User: The target is a bacterial Ig-like domain-containing protein from a marine sediment metagenome.
Target sequence: MPFIVIPKRKMLRVQEAMAQPEPISEPSTIVTPPLILSSLLIDTSKNWAGFTISNLGAPADNTSAARKTDLDTAIEFIIDGSGSAITTGIKGDVRLPFAGTILSVALSASKESGSIVVDIWKDTYASFPPTDGDSITASAVPAISSDTDSQDSTLTGWTTSVSAGDVLAYYVDSVEGIHRVTVSAKCDRT
Starting binder sequence: SSPERERRRQRLIRKAIKIINKIINSIKRIIEAAKNGSPELPNLIKYLKRLFRILKRILEEIAAV

A model of the two together, with the target as the first chain:
Amino acid sequence: MPFIVIPKRKMLRVQEAMAQPEPISEPSTIVTPPLILSSLLIDTSKNWAGFTISNLGAPADNTSAARKTDLDTAIEFIIDGSGSAITTGIKGDVRLPFAGTILSVALSASKESGSIVVDIWKDTYASFPPTDGDSITASAVPAISSDTDSQDSTLTGWTTSVSAGDVLAYYVDSVEGIHRVTVSAKCDRT
Amino acid sequence: SSPERERRRQRLIRKAIKIINKIINSIKRIIEAAKNGSPELPNLIKYLKRLFRILKRILEEIAAV
């Protein structure tokens, strides 16, 4: 049965047609339909052999693939008075090993009834250390005013972009009655 | 004048230019805040005053190099 050939309308090559195998399928020799993602069964893990997956949309939920820019991190610095109240001045710095965008800043003090203003200065590692002209906080300097904590997620006027290798320096502009404060910045990495 | 003094002078000049650009930006924000009656205006003015103080200090440092 496999060699029963249905004659084509043109019988000019009867001898070839009679010797030819079955016309099983022309589609196998002409066209492969485009693969659509919805027709794939995902039944095992896949080794991507070092190839990339590009142009992904934002993840819809916590089981979706994350893009590099969907990763959040914290930039945290603790200012401690070593058993005494915090004083004004530079309190230290951190070097960032990543690029990203600062989304918010929060201050958390160790005790109530205090006030503190903490400025943040940023410069490249090549220009270390940052100075007061390198302030990123503009007119919205992180502050606690007679309270235990504060938060700012608007960051009006801030320079929120950071690059890998940048240094953040922490400067106490004013302080009253605070012994320890944690400066917590949420950063969306890129 | 050593090569080190010249590098310091050039770094200070770049910082002064950066502060001048921040001043220009702050003035634009003050104008917009004044038009809109924004409650940010007092803080923007305080920031502009701070920027001028920083610029003056940097210019004094340049002159001392």
Every structure and every effect on binding discussed here comes from a prediction model; none has been measured in a laboratory. The starting binder is the first parent, meaning the best design so far. Round one puts glutamine in place of Arg50, in the binder's helix 2. What happens?

Model: Predicted binding is much weaker, so the parent stays. In the parent, Arg50 forms a salt bridge with the target's Asp119. Glutamine is polar but uncharged, so it can't replace that ionic pairing, which is probably part of the loss. The model gives no reliable placement for the variant, so any new contacts remain unknown.

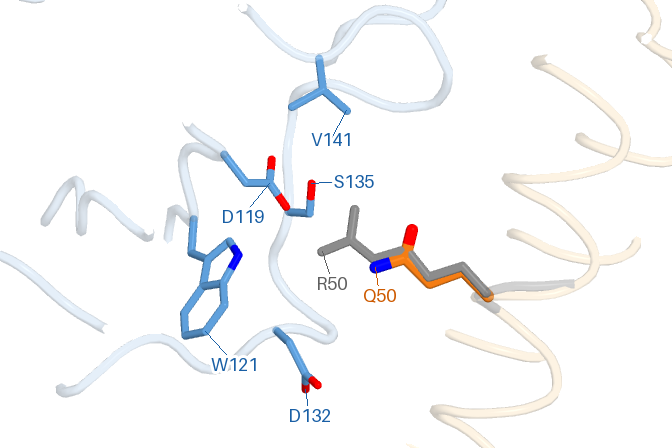
Glutamine (orange) in place of the binder's Arg50 (gray), overlaid on the parent's pose, with target residues including Asp119 and Asp132 in blue. Dashes in these pictures mark polar contacts in a single prediction; the discussion ignores those that don't recur across predictions.

User: The next round moves to helix 1, with isoleucine in place of Lys15. How does the parent's lysine compare?

Model: The lysine comes out well ahead: the mutation's predicted effect is strongly negative, and it is dropped. Lys15 makes salt bridges with the target's Asp123 and Asp134 and a hydrogen bond to its Thr131. Isoleucine has neither charge nor a polar group in its side chain, so it likely leaves both aspartates without a partner. The variant's own pose is too uncertain to read.

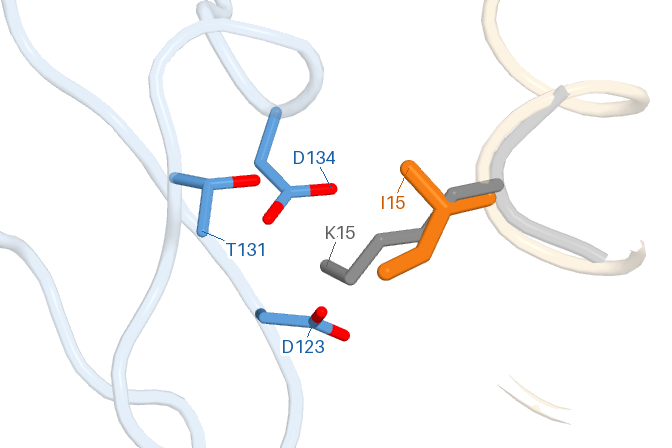
Isoleucine in place of the binder's Lys15, overlaid on the parent's pose, with the target's Asp123, Thr131 and Asp134.

User: Now three mutations together on that same parent: glutamate in place of Lys18 in helix 1, and arginine in place of Glu40 and phenylalanine in place of Ile54, both in helix 2. Does the combination help?

Model: No, predicted binding is reduced, and the parent is kept. Its Lys18 pairs with the target's Asp134, its Ile54 sits against Asp132, and its Glu40 only grazes Thr156. Glutamate at position 18 would put negative charge near a negative aspartate, a plausible source of repulsion. Still, the three changes can't be separated, and the model offers no trustworthy pose showing what replaces the old contacts.

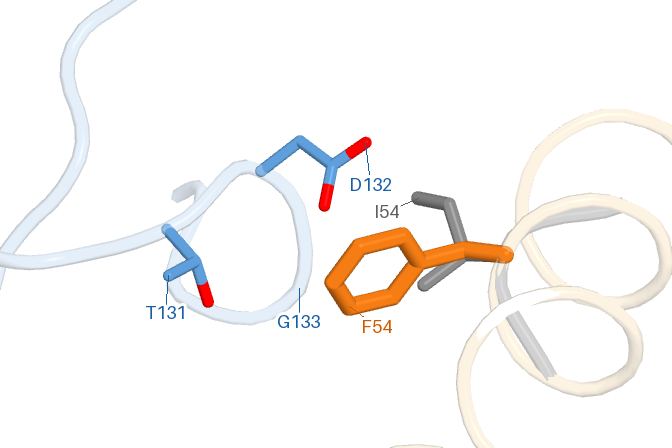
Phenylalanine in place of the binder's Ile54, overlaid on the parent's pose, with the target's Thr131, Asp132 and Gly133.

User: What about leucine in place of Lys18, together with lysine in place of Arg29? Both positions are in helix 1.

Model: Predicted binding is weaker again, and neither mutation is carried forward. The parent's Lys18 has its salt bridge with the target's Asp134, while Arg29 hydrogen-bonds to Ser139. Leucine is uncharged, so the first of these interactions can't survive, which may explain some of the drop. Lysine at 29 keeps the positive charge, but its separate effect isn't known, and the variant's contacts can't be read with confidence.

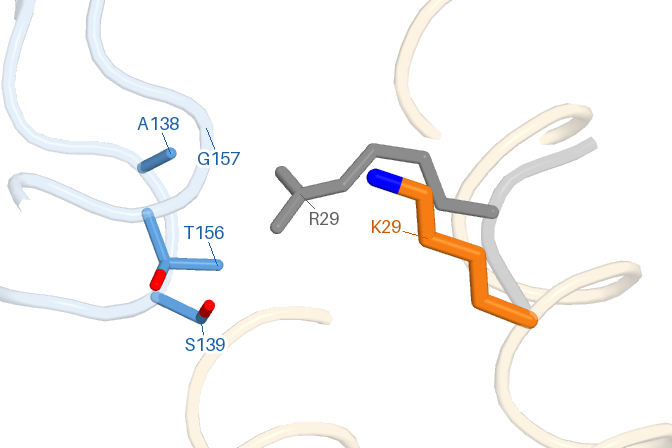
Lysine in place of the binder's Arg29, with the target's Ala138, Ser139, Thr156 and Gly157.

User: The following round stays in helix 2: isoleucine in place of Asn43, phenylalanine in place of Tyr47 and leucine in place of Arg50. Does a greasier surface suit this region?

Model: Not in this combination. Predicted binding is much weaker, and the parent remains in place. There, Asn43 has only a slight contact with the target's Ser139, Tyr47 lies against Ala138 and Ser139, and Arg50 holds Asp119 through a salt bridge. Leucine removes the charge at position 50, where glutamine alone was also strongly unfavorable. That loss probably matters here too, though the other two mutations may contribute. No dependable new interface emerges.

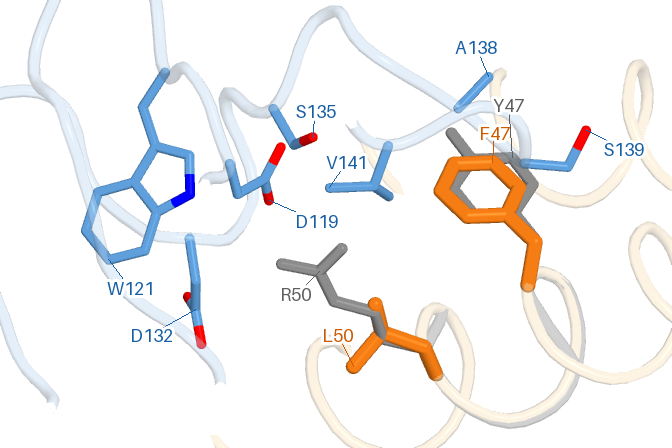
Phenylalanine in place of the binder's Tyr47 and leucine in place of Arg50, overlaid on the parent's pose, with target residues including Asp119, Ala138 and Ser139.

User: Next come two tyrosines, one in place of Lys22 in helix 1 and one in place of Arg57 in helix 2. What do they do?

Model: The pair's predicted effect is strongly negative, so the parent is unchanged. Its Lys22 side chain hydrogen-bonds to the target's backbone at Gly133 and Ser135, and Arg57 makes a salt bridge with Asp132. Tyrosine is normally neutral, so it can't stand in for arginine's ionic contact; that is one likely cost. The model doesn't settle on a pose that would show whether either ring finds a useful contact.

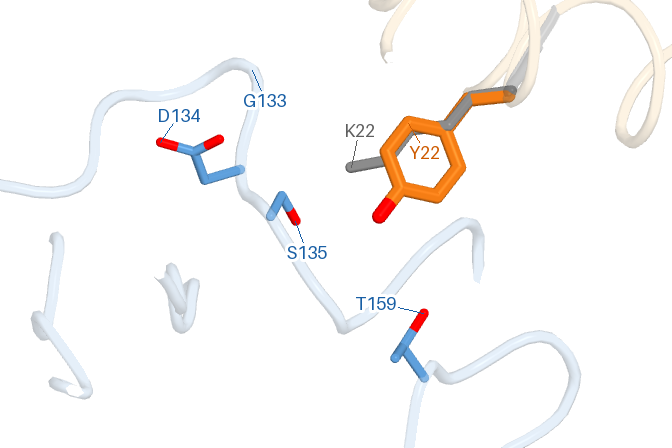
Tyrosine in place of the binder's Lys22, overlaid on the parent's pose, with the target's Gly133, Asp134, Ser135 and Thr159.

User: Tyrosine in place of Arg57 appears again, this time with histidine in place of Lys15. Does histidine make a better companion?

Model: Predicted binding is still much weaker, and the parent holds. Lys15 supplies salt bridges to the target's Asp123 and Asp134 plus a hydrogen bond to Thr131, and Arg57 pairs with Asp132. Histidine is mostly uncharged near neutral pH, so it is probably a poorer partner for two aspartates than lysine. How the damage divides between the positions is unclear, as is the variant's arrangement on the target.

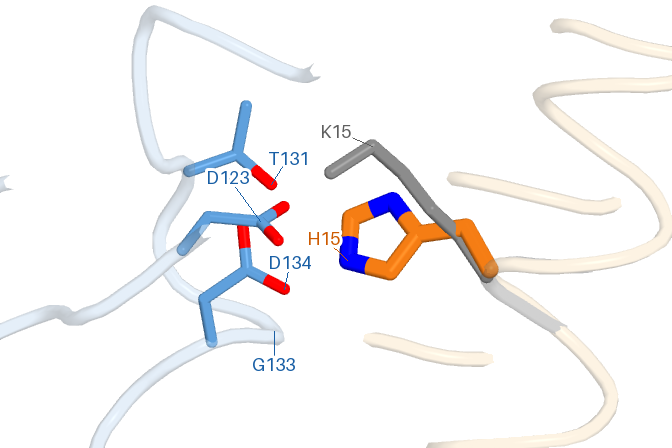
Histidine in place of the binder's Lys15, overlaid on the parent's pose, with the target's Asp123, Thr131, Gly133 and Asp134.

User: Back in helix 2, the next variant has phenylalanine in place of Asn43, glutamate in place of Tyr47 and glutamine in place of Arg50. How does it fare?

Model: Predicted binding falls sharply, and all three mutations are set aside. In the parent, Asn43 lightly touches the target's Ser139, Tyr47 rests on Ala138 and Ser139, and Arg50 pairs with Asp119. The glutamine mutation is already strongly unfavorable alone, so losing the arginine's charge is a likely contributor. Whether glutamate at 47 or phenylalanine at 43 adds harm can't be told, and the modelled pose is too unsure to help.

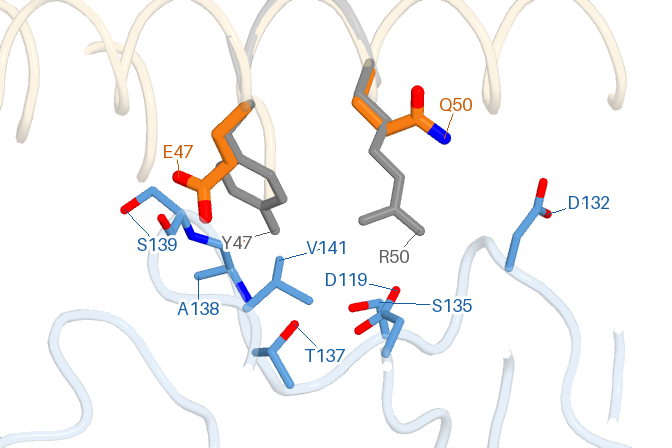
Glutamate in place of the binder's Tyr47 and glutamine in place of Arg50, overlaid on the parent's pose, with target residues including Asp119, Ala138 and Ser139.

User: Another helix 2 set: isoleucine in place of Glu40, lysine in place of Tyr47 and valine in place of Ile54. What is the result?

Model: Again the predicted effect is strongly negative, and the parent stands. Its Glu40 makes marginal contact with the target's Thr156, Tyr47 covers Ala138 and Ser139, and Ile54 packs against Asp132. Lysine lacks tyrosine's aromatic ring, so the packing at 47 may suffer. The round doesn't isolate that mutation from the others, and the variant's actual contacts remain unresolved.

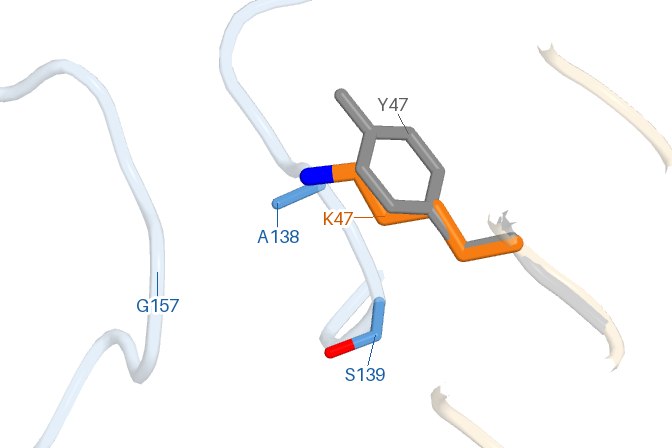
Lysine in place of the binder's Tyr47, overlaid on the parent's pose, with the target's Ala138, Ser139 and Gly157.

User: Now lysine in place of Asn43 and tyrosine in place of Ile58, both in helix 2. Does either find something new on the target?

Model: Tyrosine does, and predicted binding is improved: this variant becomes the new parent. Ile58 has no steady contact with the target, whereas Tyr58 hydrogen-bonds to Thr131. A polar hydroxyl can make such a bond and isoleucine's hydrocarbon side chain can't, which may account for the gain. At position 43, the contact with Ser139 is slight before and after. That makes the tyrosine the more visible change, but doesn't prove it deserves the credit alone.

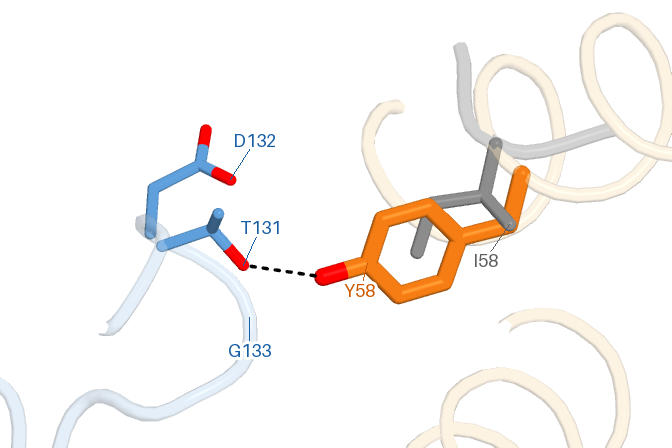
Tyrosine in place of the binder's Ile58, with the target's Thr131, Asp132 and Gly133.

User: With Lys43 and Tyr58 now in the parent, the next round tries methionine in place of Lys15 and glutamine in place of Arg29, both in helix 1. What changes?

Model: Predicted binding drops by a large margin, and the parent keeps both original residues. In it, Lys15 forms salt bridges with the target's Asp123 and Asp134, and Arg29 hydrogen-bonds to Ser139. Methionine is long and flexible like lysine but carries no charge, so length without charge is probably not enough at 15. Glutamine's share of the loss is unknown, and no firm pose shows what the new side chains do.

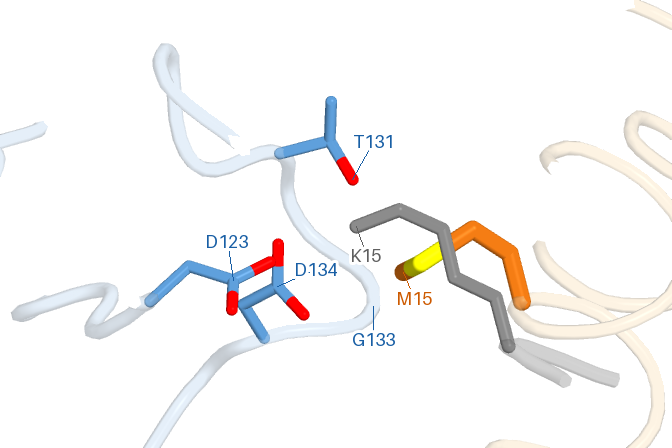
Methionine in place of the binder's Lys15, with the target's Asp123, Thr131, Gly133 and Asp134.

User: What if glutamate takes the place of Arg29, phenylalanine the place of Tyr47 and alanine the place of Arg57?

Model: That combination is also predicted to bind much more weakly, so it goes no further. The parent's Arg29 hydrogen-bonds to the target's Ser139, Tyr47 packs over Ala138 and Ser139, and Arg57 has a salt bridge with Asp132. Alanine is small and uncharged, so it must give up that last interaction, a probable part of the loss. The three effects remain entangled, without a reliable structure to separate them.

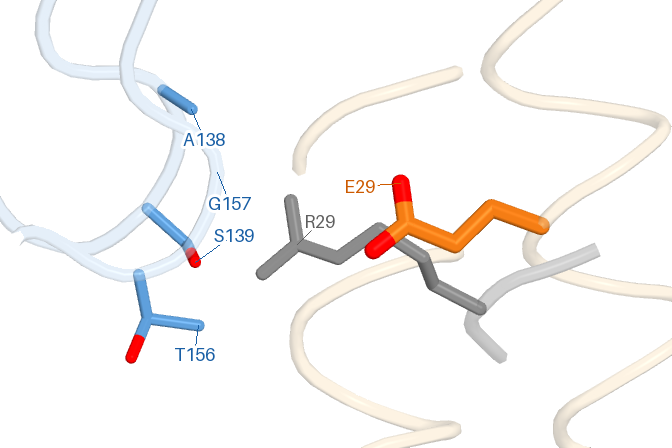
Glutamate in place of the binder's Arg29, with the target's Ala138, Ser139, Thr156 and Gly157.

User: Two mutations in helix 2 follow: glutamine in place of Tyr47 and valine in place of Ile54. Are these gentler swaps tolerated?

Model: They aren't, according to the model: predicted binding is greatly reduced and the parent is retained. Tyr47 packs against the target's Ala138 and Ser139, while Ile54 now lies on both Asp132 and Gly133. Glutamine has no aromatic ring and valine is smaller than isoleucine, so the likely common thread is reduced packing. Which mutation costs more can't be determined, and the new contacts are not clear.

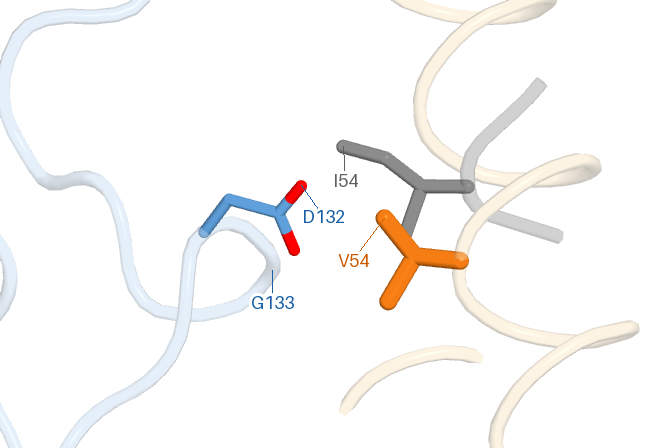
Valine in place of the binder's Ile54, with the target's Asp132 and Gly133.

User: The next variant has valine in place of Ile20 and histidine in place of Lys22 in helix 1, plus glutamate in place of Leu44 in helix 2. How does that trio compare with the parent?

Model: Predicted binding is much stronger, and all three mutations enter the new parent. Leu44 has only a slight contact with the target's Ser139; Glu44 hydrogen-bonds to it, a gain that a polar side chain makes possible. Elsewhere there is a trade. Lys22 loses its hydrogen bonds to the backbone of Gly133 and Ser135, leaving His22 with light contacts there and at Thr159. Arg29 gives up its bond to Ser139 and packs on Gly157 instead. Position 20 has no steady contact either way. The contacts don't fully explain so large an improvement, and no single mutation can claim it.

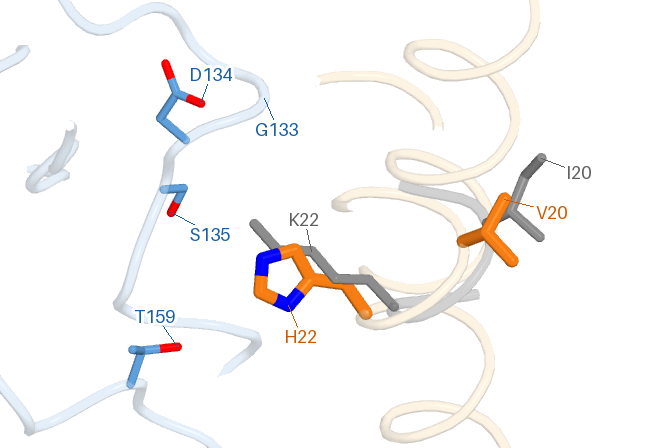
Histidine in place of the binder's Lys22 and valine in place of Ile20, with the target's Gly133, Asp134, Ser135 and Thr159.

User: From that parent, a single mutation: valine in place of Ile19 in helix 1. Does trimming this side chain matter?

Model: It does, and the predicted effect is positive, making this variant the new parent. Both isoleucine and valine pack on the target's Gly133, so the direct contact is preserved. Tyr58 also gains a hydrogen bond to Asp132. Valine's smaller size may allow a slightly better fit, but that is only an inference; the contacts don't show how the mutation at 19 leads to the gain at 58.

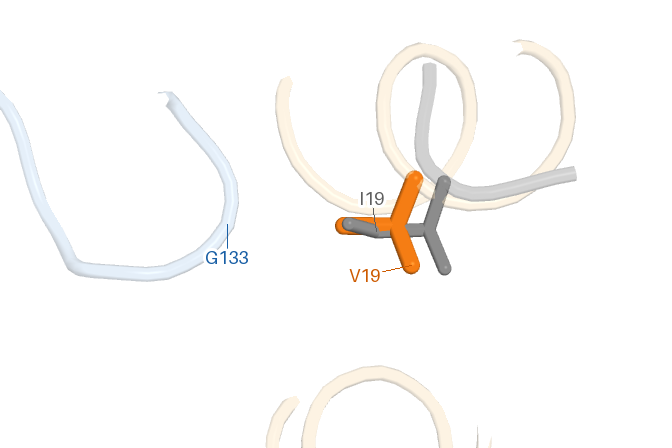
Valine in place of the binder's Ile19, with the target's Gly133.

User: Which design is best overall, then, and how does it differ from the start?

Model: It is the last parent, whose predicted binding is much stronger than the starting design's. It carries Val19, Val20, His22, Lys43, Glu44 and Tyr58, and its modelled interface is confident.
Final binder sequence: SSPERERRRQRLIRKAIKVVNHIINSIKRIIEAAKNGSPELPKEIKYLKRLFRILKRYLEEIAAV

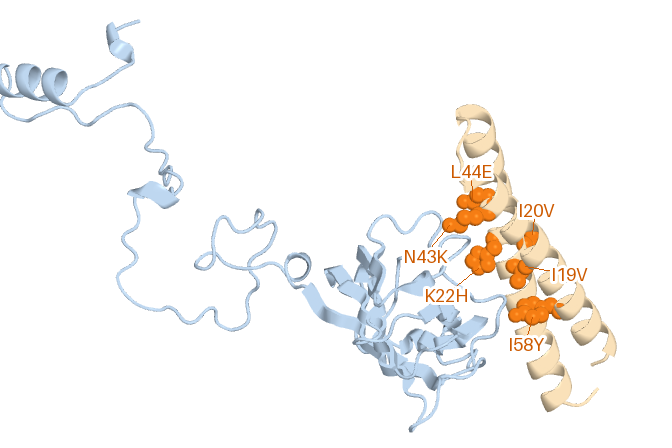
The whole final complex, with the target in pale blue, the binder in pale orange and the side chains that differ from the start as orange spheres.

User: What does this target want from a binder?

Model: Above all, the predictions favor positive charge facing its aspartates. Lys15 and Lys18 pair with Asp123 and Asp134, and Arg57 with Asp132. The evidence is firmest at 15, where isoleucine alone is strongly unfavorable; histidine and methionine also fail there, but in company. Every replacement at 18 and 57 also comes in a losing combination. Arg50 is worth keeping, since glutamine alone is costly, although its salt bridge with Asp119 isn't among the final design's main predicted contacts.

Between those charges, the predictions favor snug packing. Tyr47 covers Ala138 and Ser139, and phenylalanine, glutamate, lysine and glutamine all appear there only in weaker combinations. Ile54 sits on Asp132 and Gly133, with phenylalanine and valine likewise found only in losing groups. At 19, by contrast, valine beats isoleucine in a clean comparison, so a shorter side chain suits Gly133 there.

Polar groups help where they can reach a partner: Tyr58 meets Thr131, Asp132 and Gly133, and Glu44 meets Ser139. Both arrived with other mutations, so their individual value is likely but unproven. Position 22 accepts histidine in a winning set, while tyrosine appears in a losing one. Arg29 is best left alone, yet its bond to Ser139 isn't essential, because the stronger designs replace it with packing on Gly157.

What to avoid, on these predictions, is neutralizing the lysines and arginines that face aspartates, placing negative charge beside Asp134, or giving up the aromatic ring at 47.